# Side-chain chemistry at a nanobody interface with a bacterial winged helix-turn-helix protein

This site asks a binder to cover nonpolar side chains on a helical face while accommodating the charges and exposed backbone around them. The target is a bacterial winged helix-turn-helix domain-containing protein, possibly one domain of it, and the binder is a 114-residue nanobody. Every statement about binding rests on a prediction, and the structures too are computed rather than measured.

Target sequence: MKKTDFIVQDLLSKIYQGAYNLNKLPNQRKLASSYKVSRFTIQKAIADLVDMGIISTIQGSGIFINKKALKIH

Starting nanobody: QVQLVESGGGLVQVGGSLRLSCVVSGSISNILFMGWYRQAPGKRREMVADIVNGKYTFYAGSVKGRFTISRDNAKKTSYLQMNNVKPEDTGVYYCRLNSKREYWGQGTQVTVSS

The two are predicted to dock like this:
């Protein structure tokens, strides 16, 4: 399993469990630190989640979860 | 026009097994989410199992290890294999699909009897 696939799987699991307040993920620097991987690896995982429509990135504001797409409560 | 048709619901004894099917009719591309939800009387509809981007599989904690979601792309069909069913599994089971928009089936009743 690629590191990016593991990170995508783990982030999705946490999103389904409702782990993130205000539907906002930690920034990429914090994610890289938490998963003990390079910023490049996090960027790839984030890009995958954006391509799936699960999250959106807004420059200067952060990384936001599109709950409508996931149909979670 | 896209339609989701569930089948396979019915009466099943505690500890038994049941397989639900969801057939997608019509043309659809770029399926992002395909999954099963359920609703018991007086309760909110809850996720049971979901396949995200045809790759990532998730289960509600209450069904993990007992239920298995799968997909047959050639038949445009999603399956929910329900093993070791419990009374708490009773409810209407809905197939959900999301691509450019969200689609739901009409639901199939599953009743677990002792």

Residues are numbered sequentially along each chain, without an antibody numbering scheme. In the starting model, the binder's CDR2 lies across the target helix running from Asp5 to Tyr16. CDR1 meets target Met52 and nearby loop residues, while CDR3 and the framework hold the target's tail around Lys71. All changes are in the binder, and each mutant is compared with the parent, the best design up to that point.

## Polar contacts of CDR2 and CDR3

The mutant combining Asp50 to Leu, Arg96 to Met and Glu102 to Lys is predicted to perform worse than the parent. The old side chains hydrogen-bond to target Tyr16, hydrogen-bond to the Ala69 backbone and form a salt bridge with Lys71, respectively. The replacements are poorly suited to those roles, but the mutant has no reliable pose to show which matters.

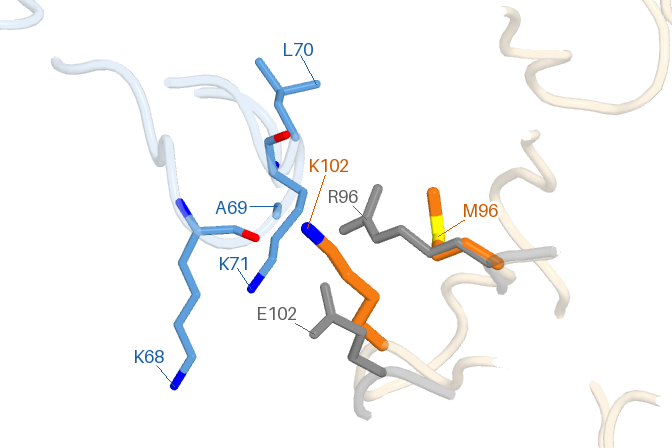
Binder Glu102 to Lys and Arg96 to Met are laid onto the parent's pose near target Ala69 and Lys71, with old side chains gray, new ones orange and target residues blue. In every panel, a dashed line is a polar contact in that particular model; the text follows the consensus of the predictions, so the two can differ.

With Asn53 to Leu, Tyr56 to Phe and Arg96 to Asp, predicted affinity worsens. Binder Tyr56 loses the hydroxyl that bonds to target Asp5, position 53 turns nonpolar beside target Met52, and position 96 reverses its charge. The pose is uncertain and the effects cannot be separated.

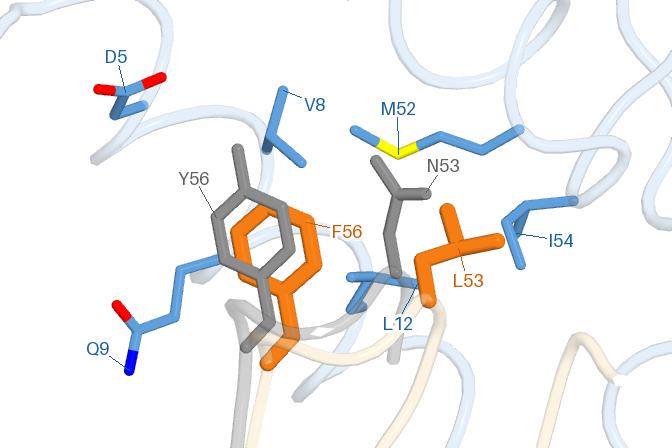
Binder Tyr56 to Phe and Asn53 to Leu are shown with target Asp5, Leu12 and Met52.

## Packing by CDR1 and CDR2

For Phe33 to Tyr, computed binding is essentially unchanged, and the parent is retained. Phe33 rests on target Ile54, Ala69 and Leu70. An added hydroxyl seems to make little difference, although its placement is unresolved.

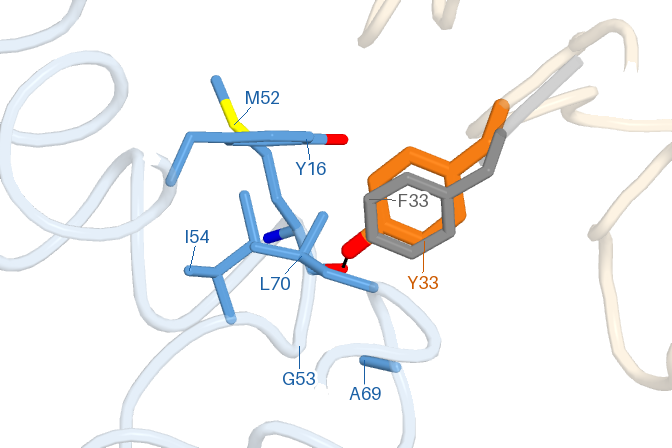
Binder Phe33 to Tyr is shown with target Ile54, Ala69 and Leu70.

The Asn53 to Met form is expected to bind less well than the parent. Asn53 lies against target Met52, so a nonpolar neighbour alone is apparently no reason to install a longer, greasier side chain. No dependable pose reveals the cause.

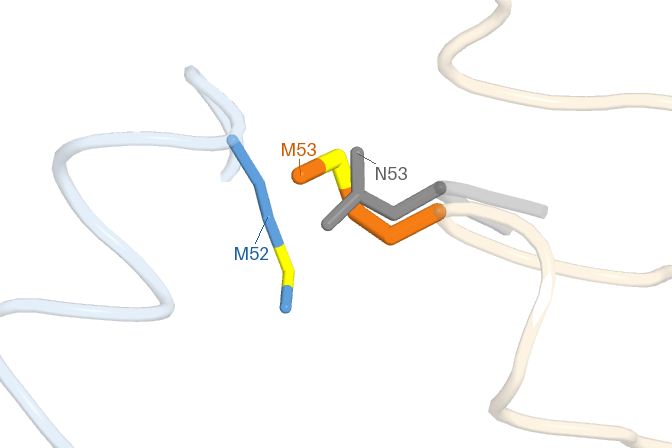
Binder Asn53 to Met is shown with target Met52.

Phe58 to His lowers predicted affinity. The phenyl ring covers target Gln9, Leu12, Ser13 and Tyr16. A more polar ring may be harder to bury there, though the mutant cannot be placed with confidence.

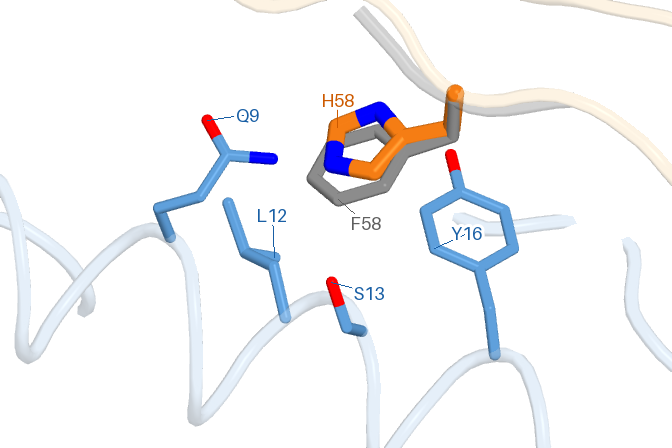
Binder Phe58 to His is laid onto the parent's pose beside target Gln9, Leu12, Ser13 and Tyr16.

For Phe33 to Pro, modelled binding is weaker than the parent's. Proline offers little reach toward target Leu70 and constrains the CDR1 backbone. Either could be responsible, as the pose remains undetermined.

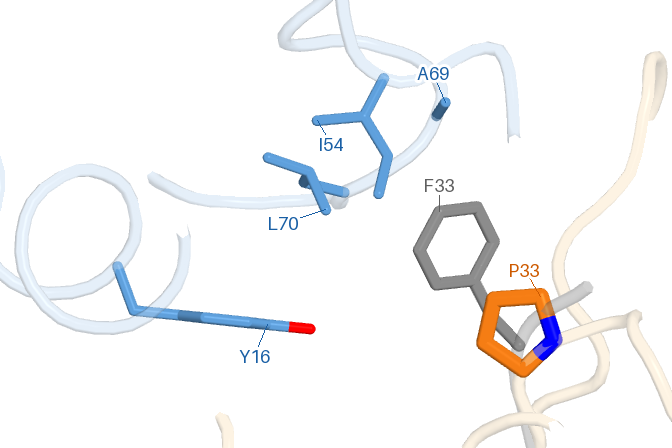
Binder Phe33 to Pro is laid onto the parent's pose near target Ile54, Ala69 and Leu70.

The Phe33 to Ile form is predicted to perform far better and becomes the parent. Ile33 touches only target Leu70, while binder Leu32 takes over Ile54 and Ala69. Binder Lys55 also settles against target Asp5, although Glu102 loses its salt bridge to target Lys71. A compact, branched side chain may let CDR1 seat more closely than a ring does, without proline's constraint.

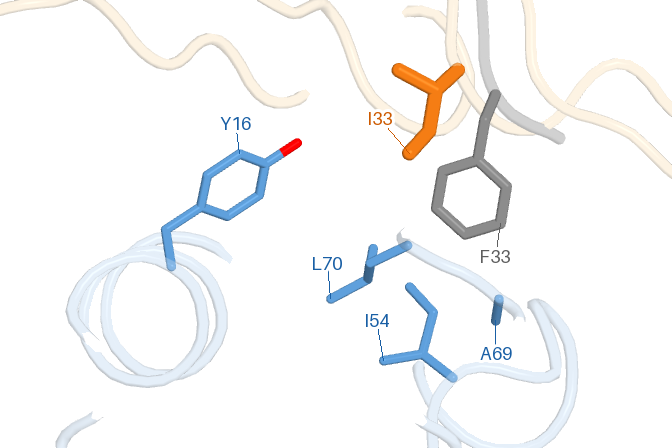
Binder Phe33 to Ile is shown with target Ile54, Ala69 and Leu70.

## The flanks of the site

Together, Asn53 to Asp, Tyr56 to Ser and Glu102 to Ser sharply reduce predicted affinity. Binder Tyr56 spans target Asp5, Val8, Gln9, Leu12 and Met52, a surface serine could not cover. That is a plausible cause, but contacts with target Met52 and His73 are also at stake through the other changes, and no trustworthy pose emerges.

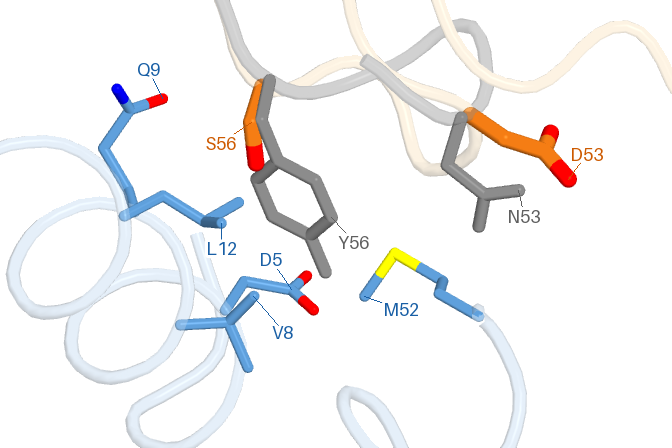
Binder Tyr56 to Ser and Asn53 to Asp are laid onto the parent's pose near target Asp5, Val8, Leu12 and Met52.

For Leu32 to Phe, Arg96 to Trp and Asn98 to Tyr, computed binding is greatly weakened. Phe32 leaves target Ile54 and Ala69 for Asp51, keeping Met52. Trp96 lies on target Lys71, and Tyr98 trades a hydrogen bond to the Ala69 backbone for packing on Lys68 and Ala69. Binder Tyr56 also loses target Asp5, suggesting that the combined bulk shifts the interface.

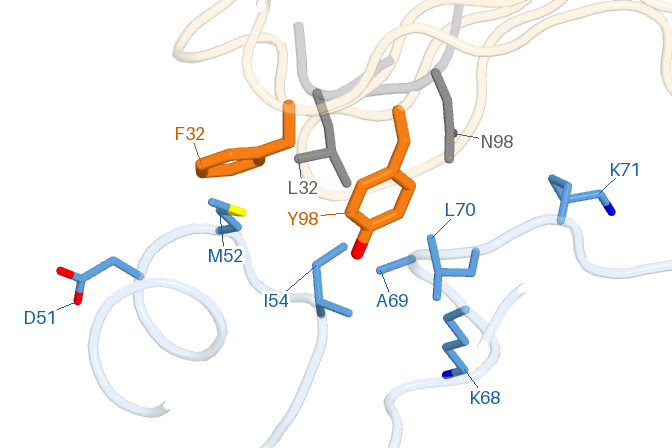
Binder Asn98 to Tyr and Leu32 to Phe are shown with target Asp51, Met52, Lys68 and Ala69.

The Glu102 to Lys form is predicted to perform worse than the parent. Glu102 here hydrogen-bonds to target His73 and lies against Lys71. Lysine gives up His73 and bonds to the Lys71 backbone, but probably pays for bringing like charges together.

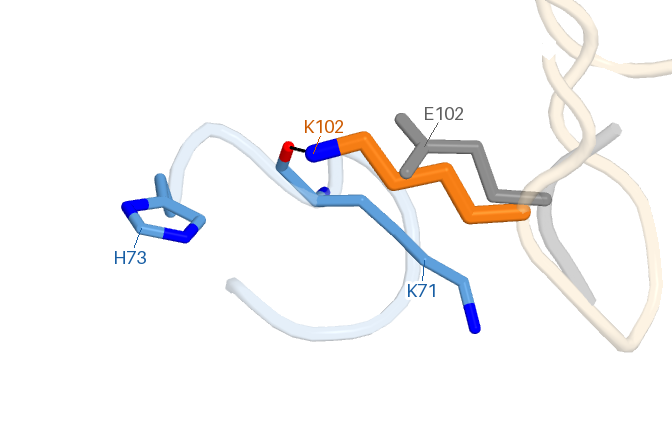
Binder Glu102 to Lys is shown with target Lys71 and His73.

With Asn98 to Leu, expected affinity falls. Leucine touches target Ala69 but cannot reproduce asparagine's hydrogen bond to its backbone, and binder Leu32 loses Ala69 as well. The salt bridge from binder Glu102 to target Lys71 returns, apparently without compensating.

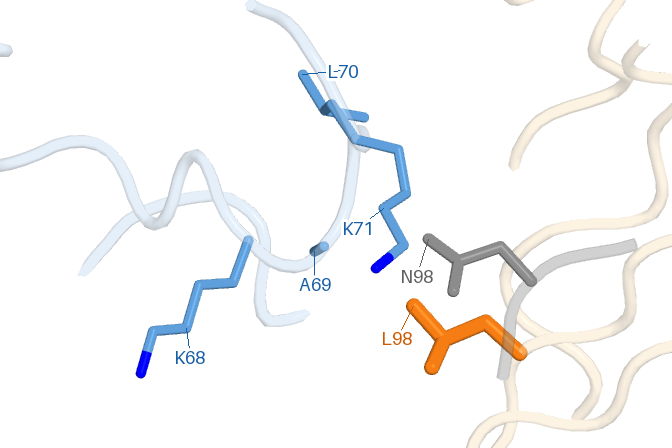
Binder Asn98 to Leu is shown with target Lys68, Ala69 and Lys71.

## The helical face

For Phe58 to Asn, modelled binding is much weaker. Asparagine gains a hydrogen bond to target Gln9 but releases Leu12 and Ser13, while binder Val52 loses target Tyr16. As with histidine, polarity seems a poor exchange for nonpolar cover.

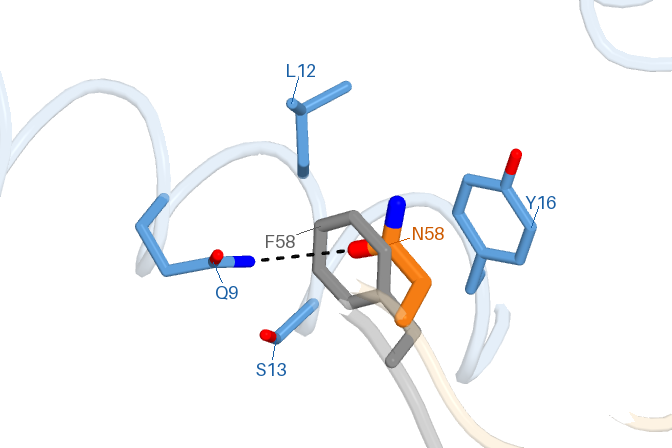
Binder Phe58 to Asn is shown with target Gln9, Leu12, Ser13 and Tyr16.

The Phe58 to Ile form is predicted to outperform the parent and is carried forward. Isoleucine keeps target Leu12, Ser13 and Tyr16 and relinquishes Gln9. This patch appears to need a well-fitted hydrocarbon, with no requirement for a ring.

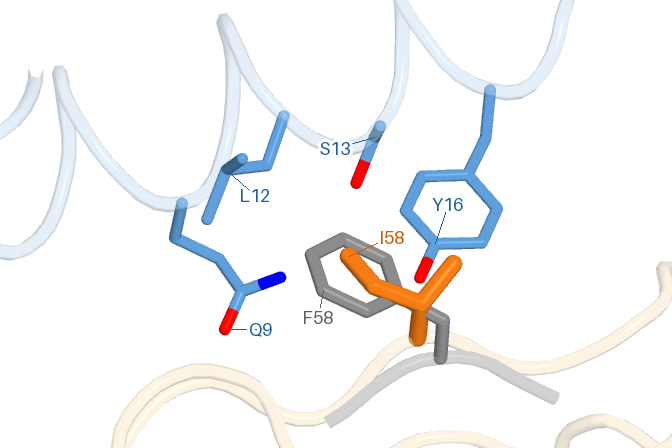
Binder Phe58 to Ile is shown with target Gln9, Leu12, Ser13 and Tyr16.

Combining Ile33 to Phe, Ile58 to Phe and Asn98 to Gly worsens predicted affinity. The restored rings reach target Lys71 and Gln9, respectively, while glycine loses the bond to the Ala69 backbone. The result agrees with the earlier preference for isoleucine, but glycine's share is unknown.

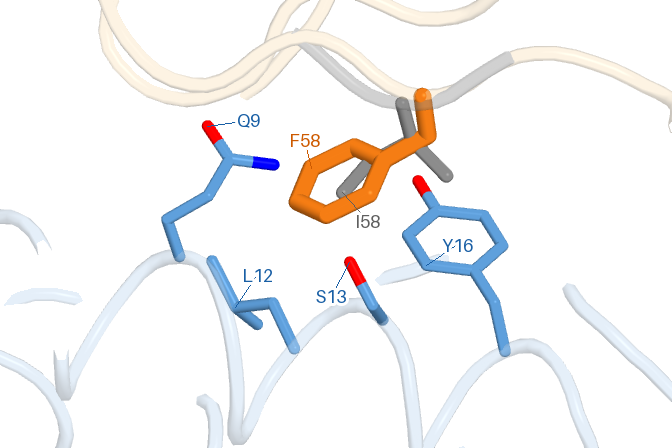
Binder Ile58 to Phe is shown with target Gln9, Leu12, Ser13 and Tyr16.

## The tail and the helical contacts

For Met34 to Ile, Arg96 to Tyr and Asn98 to Phe, computed binding improves, and this mutant becomes the parent. Arg96 had bonded to the target Leu70 backbone; Tyr96 bonds to the Ala69 backbone, as Asn98 did, and lies along Lys71. Phe98 covers target Lys68 and Ala69, and binder Glu102 regains its salt bridge. Position 34 has no persistent target contact before or after. Tyrosine may free position 98 for packing by assuming its hydrogen bond, but no change is isolated.

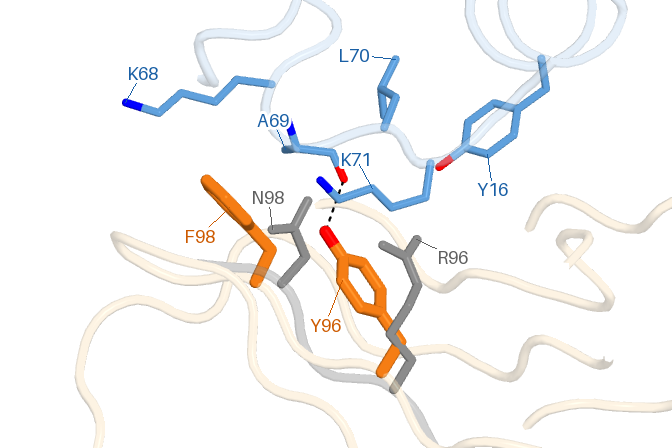
Binder Asn98 to Phe and Arg96 to Tyr are shown with target Lys68, Ala69, Leu70 and Lys71.

The form carrying Leu32 to Met, Asn53 to Asp and Thr57 to Ile is expected to bind less well than the parent. Positions 32 and 53 still touch target Met52, but Ile57 only grazes target Gln9, to which the Thr57 backbone was hydrogen-bonded. That loss may contribute, as may the new negative charge.

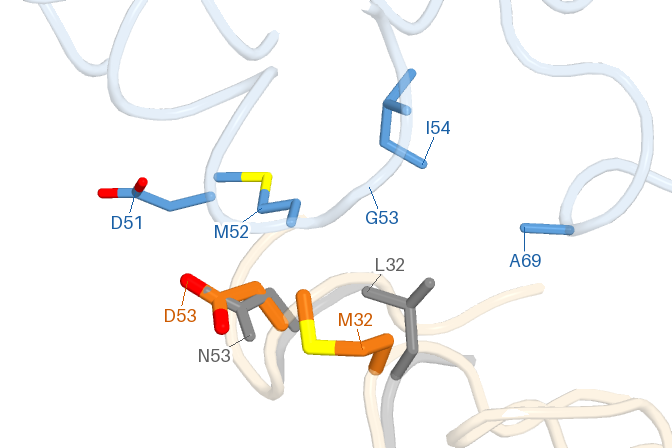
Binder Leu32 to Met and Asn53 to Asp are shown with target Asp51, Met52 and Ile54.

With Tyr56 to Phe, Thr57 to Ser and Phe98 to Lys, predicted affinity is roughly maintained, and the parent stays. Phe56 preserves the ring's packing without the hydrogen bond to target Asp5, and Ser57 keeps the backbone bond to Gln9. Lys98 retains only target Ala69, and binder Tyr96 loses its bond to that residue. These hydrogen bonds seem dispensable in this combination, though offsetting effects are possible.

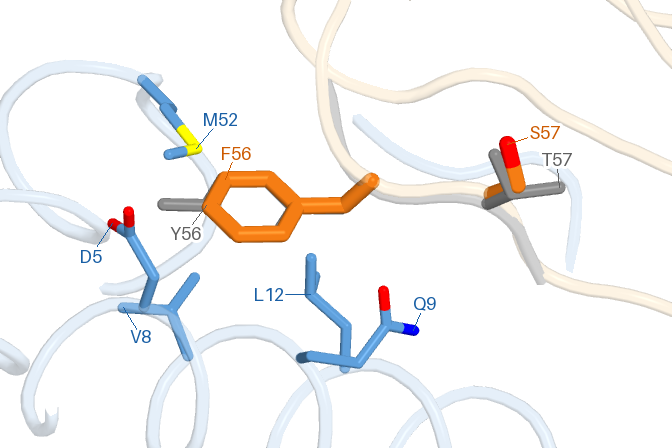
Binder Tyr56 to Phe and Thr57 to Ser are shown with target Asp5, Gln9, Leu12 and Met52.

For Ile58 to Phe alone, modelled binding weakens. The ring adds target Gln9 and Ser13 to Leu12 and Tyr16, but binder Val52 loses Leu12 and binder Lys55 packs less closely on Asp5. The broader footprint may come at the expense of neighbouring residues.

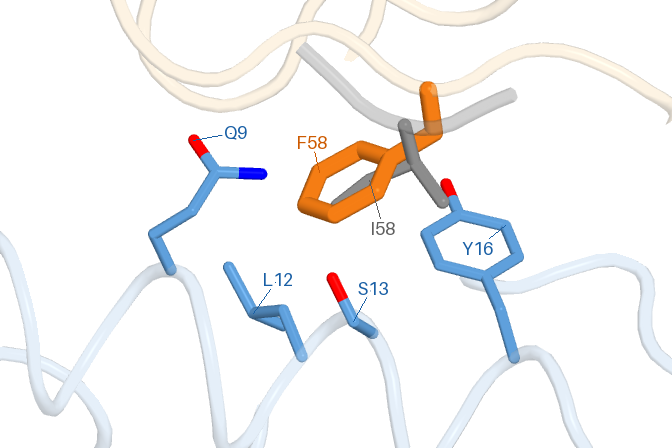
Binder Ile58 to Phe is shown with target Gln9, Leu12, Ser13 and Tyr16.

The Leu32 to Ile form is predicted to perform far worse than the parent. Leucine rests on target Met52, whereas its isomer hardly reaches Met52 or Ile54, and binder Val52 moves from target Tyr16 to Ile54. Branching next to the backbone probably gives the wrong shape for this position.

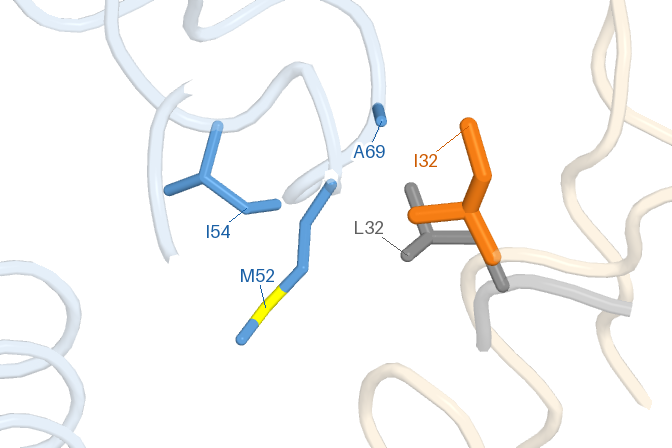
Binder Leu32 to Ile is shown with target Met52, Ile54 and Ala69.

## The interface as a whole

The best design carries Phe33 to Ile, Met34 to Ile, Phe58 to Ile, Arg96 to Tyr and Asn98 to Phe. It is predicted to bind far better than the starting nanobody, with a confidently modelled interface.

Final nanobody: QVQLVESGGGLVQVGGSLRLSCVVSGSISNILIIGWYRQAPGKRREMVADIVNGKYTIYAGSVKGRFTISRDNAKKTSYLQMNNVKPEDTGVYYCYLFSKREYWGQGTQVTVSS

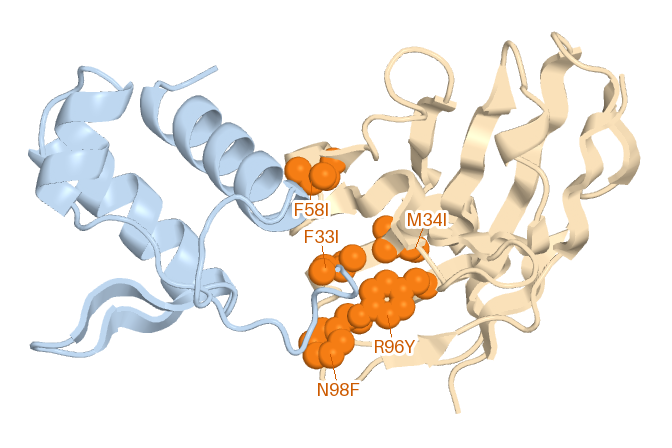
The final complex is shown with the target pale blue, the binder pale orange and side chains that differ from the start as orange spheres.

On the target's helical face, the predictions favor isoleucine at binder position 58 over Leu12 and Tyr16, and an aromatic ring at 56 across Val8, Gln9, Leu12 and Met52. Binder Asp50 and Lys55 supply polar partners for target Tyr16 and Asp5, though neither is tested alone. Around target Met52 and Ala69, the favored binder residues are Leu32, Ile33 and Asn53. Along the target's tail, the predictions favor binder Tyr96 with Phe98, adopted together with Ile34, and an acidic residue at 102 facing Lys71.

They disfavor polar side chains at binder position 58, isoleucine at 32, proline at 33, methionine at 53, lysine at 102, and leucine at 98 while Arg96 is present. Overall, they favor nonpolar side chains matched in shape to each patch over ones that merely touch more of the target.